The binder covers a patch on a toxin where strands present aromatic and aliphatic side chains, bordered by loops and several positively charged residues.

Target toxin, possibly a single domain of it: MANYNLSTKAQHDLIAIYKYGIKFFGQSPATSYLQELENFLIELSDRPTLAKDASTIANGLKFYNYKAHVIFYHFENGNEIYVLRVLGKRMNFIEHL

Starting 92-residue minibinder: QEEEEEEEEEEEELIIPILEAVQVVVEENEEEDEDAEEVIEEVIKLPKRVFRALRRGDLKKAIDLVKKMPLPRLRLLKKIITVAHKVMVQLQ

Co-folded model of the target and the binder:
């Protein structure tokens, strides 16, 4: 069972991050960053105390700043997270590698 | 006041527009070196009544409420509210 699921928009966010990484850093660093990010999503699902609260925006909404990007998600049944978006500037990607 | 049920019903209605607005602002303000985290931290400081005005489609009220707050990034926050409202209108 996966520890996380991605919304359609979150999937597009990850694709955009990957394409940006390929363009500016090459395929190997871009792949490594995406793998690390996805591994971190599993950590978020296992460690609810990491979540910062964004309930002002919507009940149950959580966020966490991972390197160059902010992950928006909420918890679901079975200790899974549902990732809504992965937001961030393309240029900040370099500084957080 | 027990308005939590209304907030749950409109969860996607506000989440999608606000997050899209944050992404737009982050990308448009690349030269200002604002991280998405800093943008989000400012947005969550807004009182719930700002978001209620947005849900009602009352952009003017939402902007007026933000102007009354001692926030360091008023221009950025007003832009987020404006873009979120535009996205909400497009989703209808």
């Amino acid at each position: 069972m996966a520890n996380y699921n991605l919304s359609t928009k979150a999937q597009h966010d990850l694709i955009a991050i990957y394409k940006y990484g390929i363009k500016f850093f090459g395929q190997s660093p871009a792949t490594s960053y995406l793998q690390e990010l996805e591994n971190f999503l599993i950590e978020l699902s296992d460690r609810p105390t990491l979540a910062k609260d964004a309930s002002t925006i919507a009940n149950g909404l959580k966020f966490y700043n991972y390197k160059a990007h902010v992950i928006f998600y909420h918890f679901e049944n079975g200790n899974e997270i549902y990732v809504l978006r992965v937001l961030g500037k393309r240029m900040n990607f370099i500084e957080h590698l | 006041q027990e308005e939590e049920e209304e907030e749950e019903e409109e969860e996607e209605e506000l989440i999608i527009p606000i997050l899209e607005a944050v992404q737009v602002v982050v990308e448009e303000n690349e030269e200002e070196d604002e991280d998405a985290e800093e943008v989000i931290e400012e947005v969550i400081k807004l009182p719930k009544r700002v978001f209620r005005a947005l849900r009602r489609g009352d952009l003017k009220k939402a902007i007026d409420l933000v102007k009354k707050m001692p926030l360091p990034r008023l221009r950025l926050l007003k832009k987020i509210i404006t873009v979120a409202h535009k996205v909400m209108v497009q989703l209808q």

The binder's first helix lies over target Ala58, Phe72, Arg85 and Leu87, and its second over target Lys52, Ile57, Phe63 and Val70. All structures and binding effects here are computed, not measured. Each mutant carries replacements in the parent, meaning the best binder so far.

The first mutant changes Gln23 to Asn and Glu32 to Asp. Gln23, in helix 1, rests on target Leu87 and hydrogen-bonds to the target backbone at Gly88; loop residue Glu32 has no lasting contact. With these replacements, the binder is predicted to bind more loosely. No reliable pose emerges, but Asn may be too short to reach where Gln does.

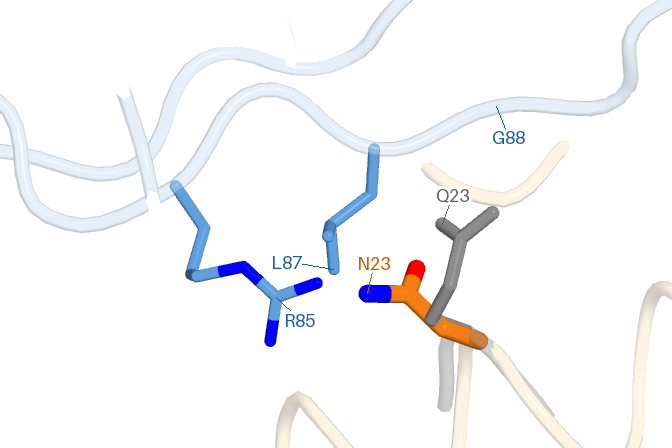
Gln23 to Asn, overlaid on the parent's pose near target Arg85, Leu87 and Gly88, with the old side chain gray, the new one orange and target residues blue. Throughout, dashed lines are the polar contacts of just the one model drawn; some don't hold up in repeat predictions, and the text doesn't count them.

Next come Ile15 to Val in helix 1 and Val43 to Leu in helix 2, where the old residues touch target Ala58 and Ile57, respectively. This mutant is expected to bind more avidly, and it becomes the parent. The pose shifts: Val15 meets target Leu61, Leu43 keeps target Ile57, and binder Lys48 reaches target Thr56. Binder Gln23 now hydrogen-bonds to target Arg85 instead. Redistributing bulk between the helices may let them settle better.

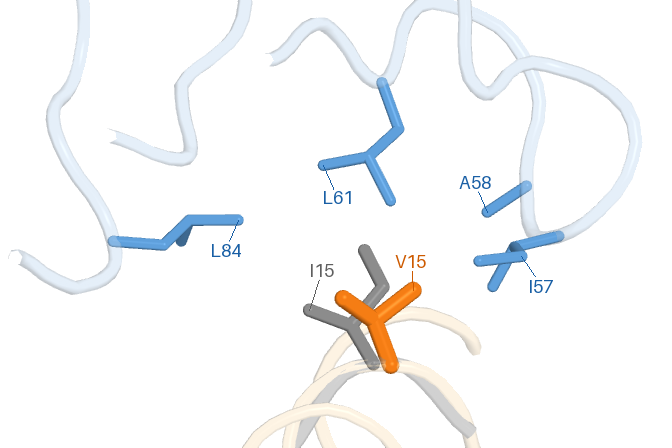
Ile15 to Val, with target Ile57, Ala58, Leu61 and Leu84.

Glu20 to Lys and Gln23 to Arg alter two helix 1 partners of target Arg85, one salt-bridged and the other hydrogen-bonded. The computed consequence for binding is a large loss. The binder cannot be placed with confidence, plausibly because two new positive charges face an arginine.

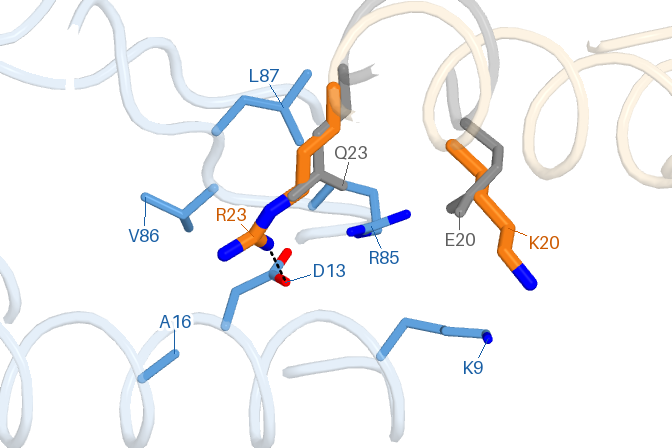
Glu20 to Lys and Gln23 to Arg, with target Lys9, Asp13, Arg85 and Leu87.

Ile44 to Tyr is paired with Phe51 to Met. Ile44, in helix 2, nestles against target Ala54, Ile57 and Phe63, its backbone hydrogen-bonded to target Thr56; Phe51, in helix 3, covers target Thr56 and Ile57. Per the model, the pair probably lowers affinity sharply. No dependable pose results, and tyrosine may be too bulky for this niche.

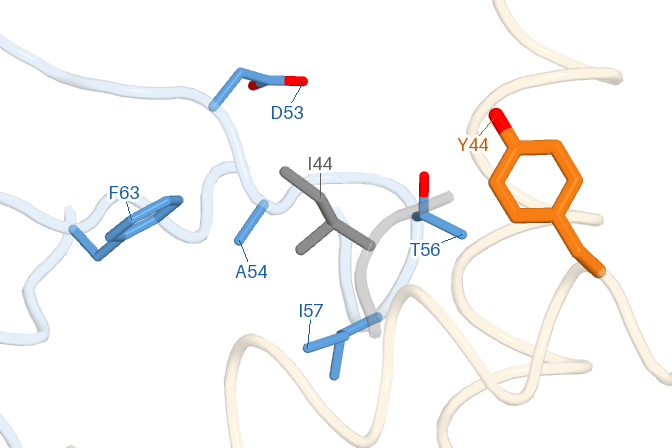
Ile44 to Tyr, overlaid on the parent's pose near target Ala54, Thr56, Ile57 and Phe63.

Glu27 to Lys changes a helix 1 residue that grazes target Met91, while Glu41 to Met changes a helix 2 residue salt-bridged to target Lys52. We'd expect binding about on par with that of the parent, which stays. Lys27 lies against target Met91 and Met41 against target Phe63, and binder Ala36 gains a backbone hydrogen bond with target Lys89. Such gains seem to offset the salt bridge and other lost contacts.

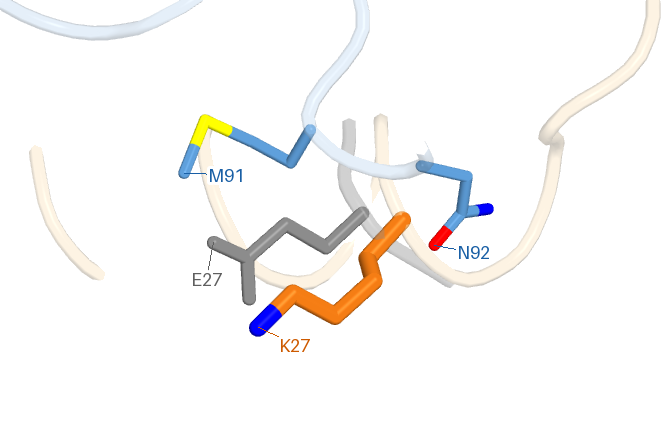
Glu27 to Lys, with target Met91 and Asn92.

Another mutant takes Glu41 to Asp, at the same bridge to target Lys52, and Pro47 to Ala, in a loop that brushes target Thr56. Once both are made, modelled binding is far looser, and the pose is uncertain. Since Met41 was tolerated, a broken bridge is an incomplete explanation. Aspartate's poor fit in helices, or a floppier loop without proline, could matter more.

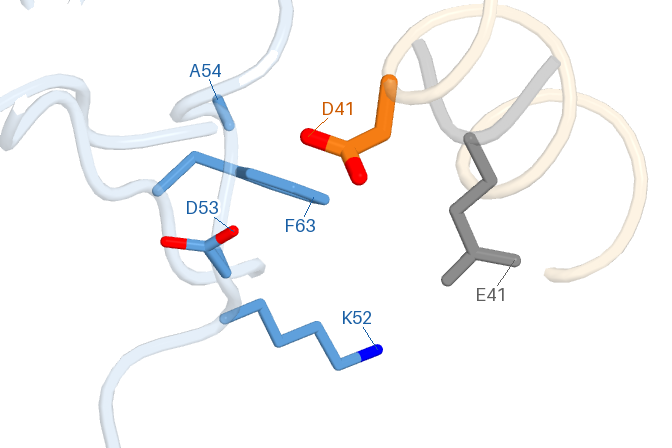
Glu41 to Asp, overlaid on the parent's pose near target Lys52, Asp53, Ala54 and Phe63.

Glu20 to Tyr and Glu37 to Thr involve both long-standing acidic partners: Glu20 pairs with target Arg85, and Glu37, in helix 2, pairs with target Lys52 and hydrogen-bonds to target Asn65. This mutant is predicted to bind far less avidly. Without a trustworthy pose the cause is unclear, though dropping two acids at once or putting branched threonine in a helix may be costly.

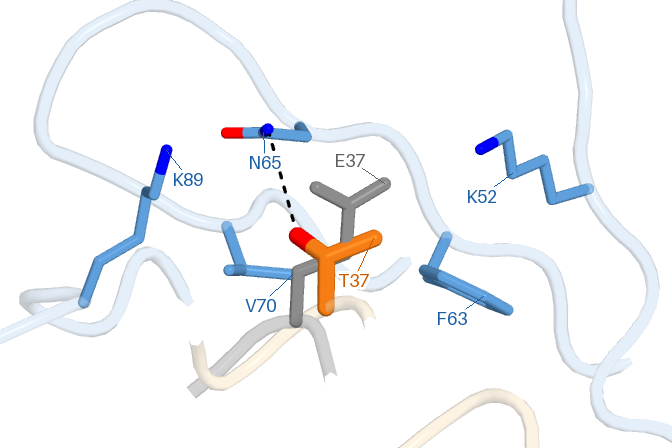
Glu37 to Thr, with target Lys52, Phe63, Asn65 and Val70.

Glu27 to Gly comes with Ala36 to Val. Glu27 skims target Met91, and Ala36, in helix 2, touches target Lys89. The predicted result is a large gain, making this the parent. Val36 contacts target Val70, Phe72 and Lys89 and forms a backbone hydrogen bond with that lysine, while Gly27 only grazes target Asn92. The same bond appeared earlier without a net gain, so added hydrophobic packing is the likelier cause, although neither replacement is tested alone.

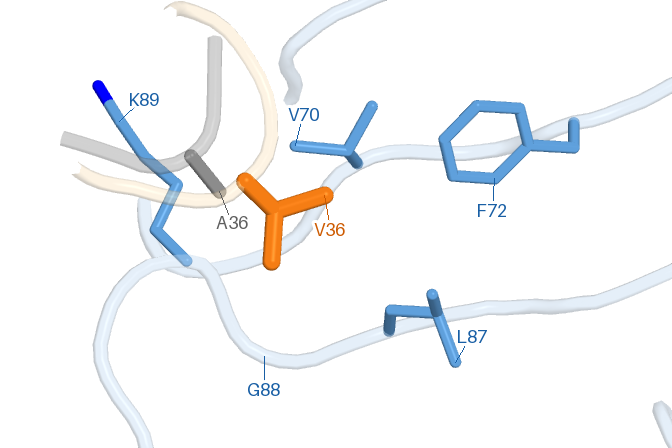
Ala36 to Val, with target Val70, Phe72, Leu87 and Lys89.

Ile40 to Val changes a helix 2 residue seated on target Phe63 and Phe72, and Phe51 to Leu changes the cover over target Thr56 and Ile57. According to the model, affinity probably falls steeply. Val40 keeps both aromatic partners, but Leu51 hardly reaches target Thr56, and binder Glu11 and Lys48 lose contacts. The smaller side chains likely leave the interface underfilled.

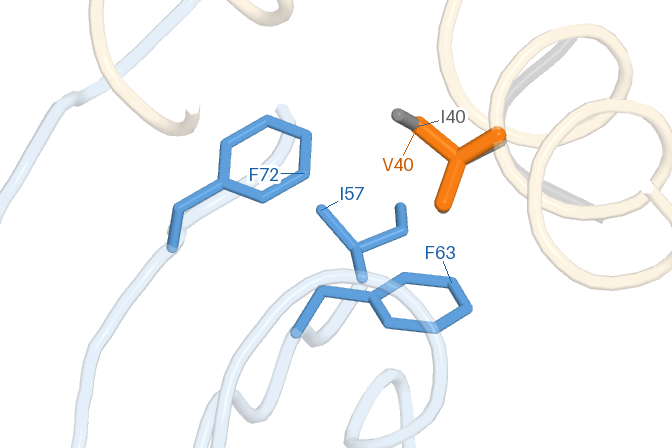
Ile40 to Val, with target Ile57, Phe63 and Phe72.

Val26 to Trp, in helix 1, accompanies Asp33 to Glu, in the following loop. Val26 lightly touches target Lys89 and Asn92, and Asp33 skims target Arg90. We'd expect much weaker binding than the parent's. Trp26 lies on target Arg90 and Met91, and Glu33 salt-bridges to that arginine, yet binder Val36 leaves target Phe72. New contacts at the rim may come at the expense of central packing.

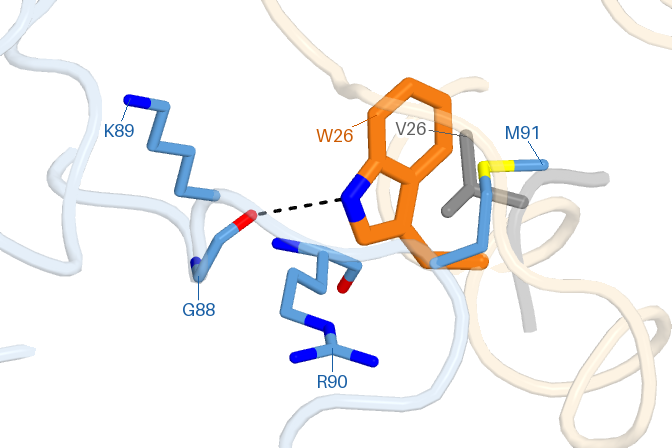
Val26 to Trp, with target Gly88, Lys89, Arg90 and Met91.

Glu34 to Leu, at a loop position with no stable contact, is combined with Ile44 to Tyr, where isoleucine touches target Ala54 and Ile57. With this pair in place, the binder is predicted to hold far more loosely, and no convincing pose is found. Two large losses now share Tyr44, strengthening the case for crowding.

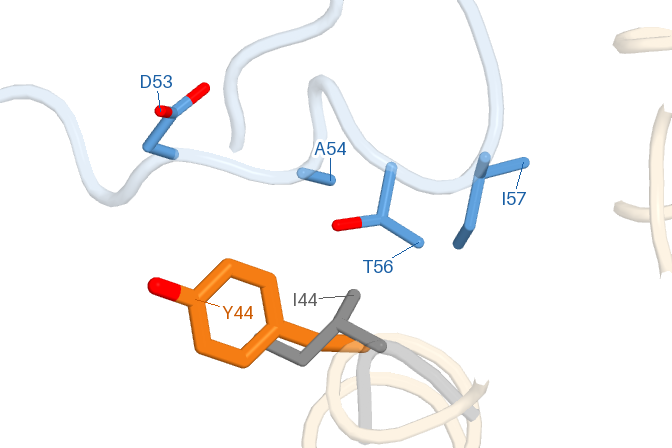
Ile44 to Tyr, with target Asp53, Ala54, Thr56 and Ile57.

Val36 to Glu replaces the residue against target Val70, Phe72 and Lys89, while Met69 to Lys alters a loop residue lacking steady contact. By prediction, this mutant should bind far less avidly. Glu36 touches target Gly88 and Lys89 but leaves the two hydrophobic partners, and binder Asp35 loses its bridge to that lysine. Lys69 remains unengaged. A carboxylate probably suits this greasy spot poorly.

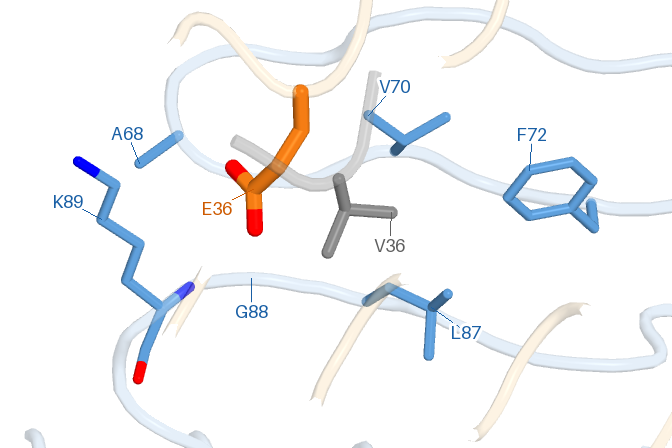
Val36 to Glu, with target Val70, Phe72, Gly88 and Lys89.

Glu37 to Gly and Ile40 to Met both fall in helix 2, where Glu37 engages target Lys52 and Asn65, and Ile40 target Phe63 and Phe72. The computed effect on binding is a gain, and this mutant becomes the parent. Met40 keeps both rings, Gly37 makes only glancing contacts, and binder Glu41 and Leu43 settle onto target Lys52 and Ile57. The salt bridges from binder positions 20, 35 and 37 disappear, suggesting that closer packing can outweigh charge pairs.

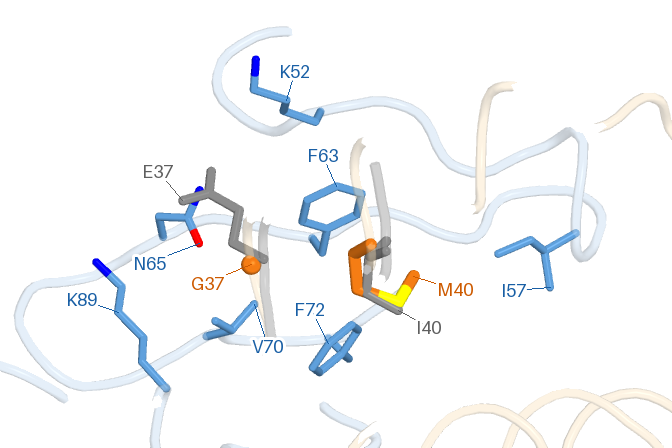
Glu37 to Gly and Ile40 to Met, with target Lys52, Phe63, Asn65 and Phe72.

Ile18 to Pro and Leu19 to Asp change neighbours in helix 1. Ile18 brushes target Ile57, while Leu19 rests on target Phe72 and Arg85. The model indicates that affinity probably drops greatly, and offers no firm pose. Proline may disrupt the helix, and aspartate would put a charge against an aromatic ring.

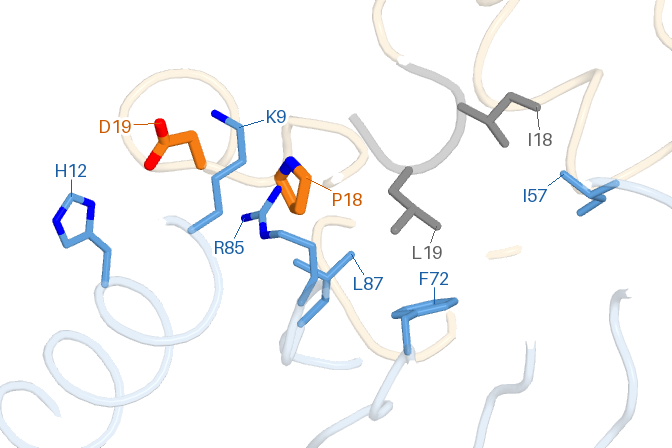
Ile18 to Pro and Leu19 to Asp, overlaid on the parent's pose near target Ile57, Phe72 and Arg85.

Gln23 to Tyr is joined by Glu41 to Gln. Gln23 lies on target Leu87, and Glu41 touches target Phe63 while bridging to target Lys52. Here we'd expect weaker binding than the parent's. Tyr23 adds target Met91, but Gln41 scarcely reaches either partner. Unlike Met41 earlier, it gives up both bridge and packing, which may explain the decline.

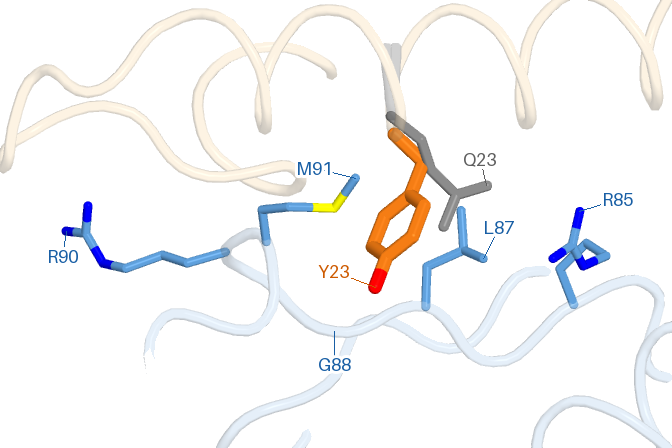
Gln23 to Tyr, with target Arg85, Leu87 and Met91.

Val22 to Leu changes a helix 1 residue now without steady contact, and Ile44 to Thr changes the one against target Ala54, Ile57 and Phe63. So altered, the binder is predicted to bind much as before, and the parent stays. Thr44 retains target Ala54 and the backbone bond to target Thr56, while Leu22 reaches target Phe72. Packing gained at one site may balance that lost at the other.

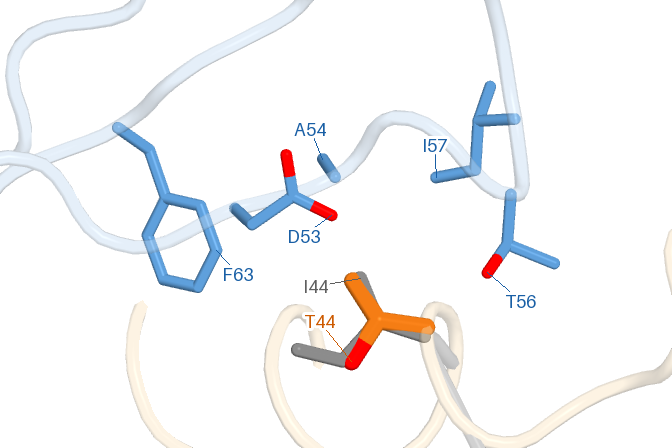
Ile44 to Thr, with target Ala54, Thr56, Ile57 and Phe63.

Gln23 to Glu, beside target Leu87, comes with Met40 to Phe, over target Phe63 and Phe72. This mutant is expected to bind about as the parent does and is not kept. Glu23 salt-bridges to target Arg85, and Phe40 additionally reaches target Ala54 and Ile57, while binder Glu41 loses packing against target Lys52. The contacts do not clearly explain the absence of a gain.

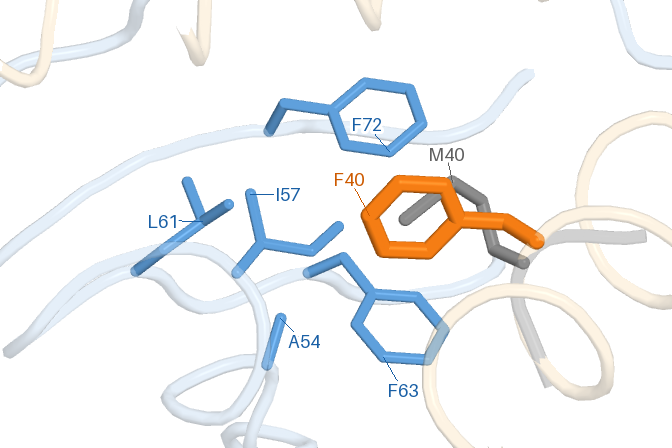
Met40 to Phe, with target Ala54, Ile57, Phe63 and Phe72.

Met40 to Phe, over the same rings, is also paired with Glu11 to Gln in helix 1, where glutamate hydrogen-bonds to target His74 and touches target Leu84. The predicted consequence is little difference, so the parent stands. Gln11 keeps only the hydrogen bond, and Phe40 again spreads wider. In neither pairing does phenylalanine appear to improve on methionine.

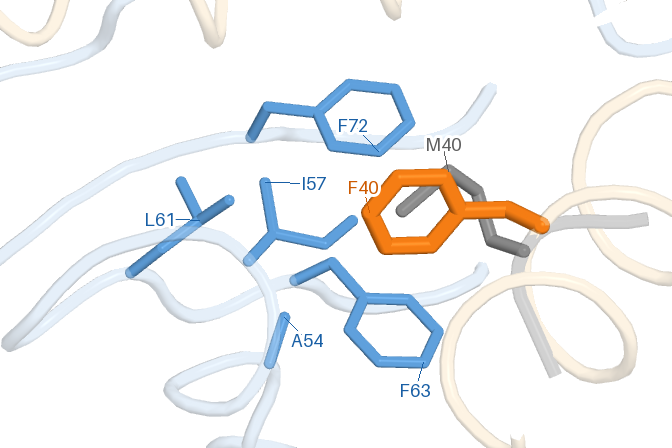
Met40 to Phe, with target Ala54, Ile57, Leu61, Phe63 and Phe72.

The best design overall carries Ile15 to Val, Glu27 to Gly, Ala36 to Val, Glu37 to Gly, Ile40 to Met and Val43 to Leu. It is predicted to bind far better than the start, with a confidently modelled interface.

Final sequence: QEEEEEEEEEEEELVIPILEAVQVVVGENEEEDEDVGEVMEELIKLPKRVFRALRRGDLKKAIDLVKKMPLPRLRLLKKIITVAHKVMVQLQ

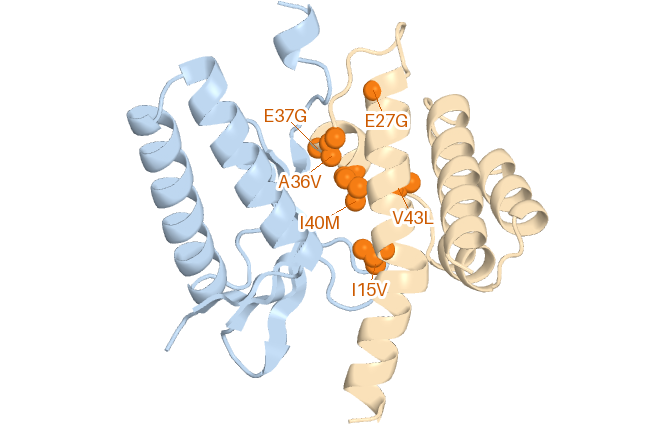
The final complex, with the target pale blue, the binder pale orange and side chains that differ from the start as orange spheres.

The predictions favor a binder that fits hydrophobic side chains closely over target Ile57, Phe63, Val70 and Phe72, though paired replacements make each position's preference an inference. Helix 2 carries much of this interface, with a compact nonpolar residue such as valine at 36, methionine or phenylalanine at 40, leucine at 43 and a modest branched residue at 44. Binder position 41 appears to need reach, as glutamate or methionine provides. Binder Val15, Leu19 and Phe51 complete the packing, while glutamine or glutamate suits positions 11 and 23.

Several salt bridges appear expendable, and extra rim contacts do not ensure a gain. The predictions argue against positive charges facing target Arg85, acids at binder positions 19 and 36, tyrosine at 44, shrinking 40 and 51 together, and proline at 18 within the first helix.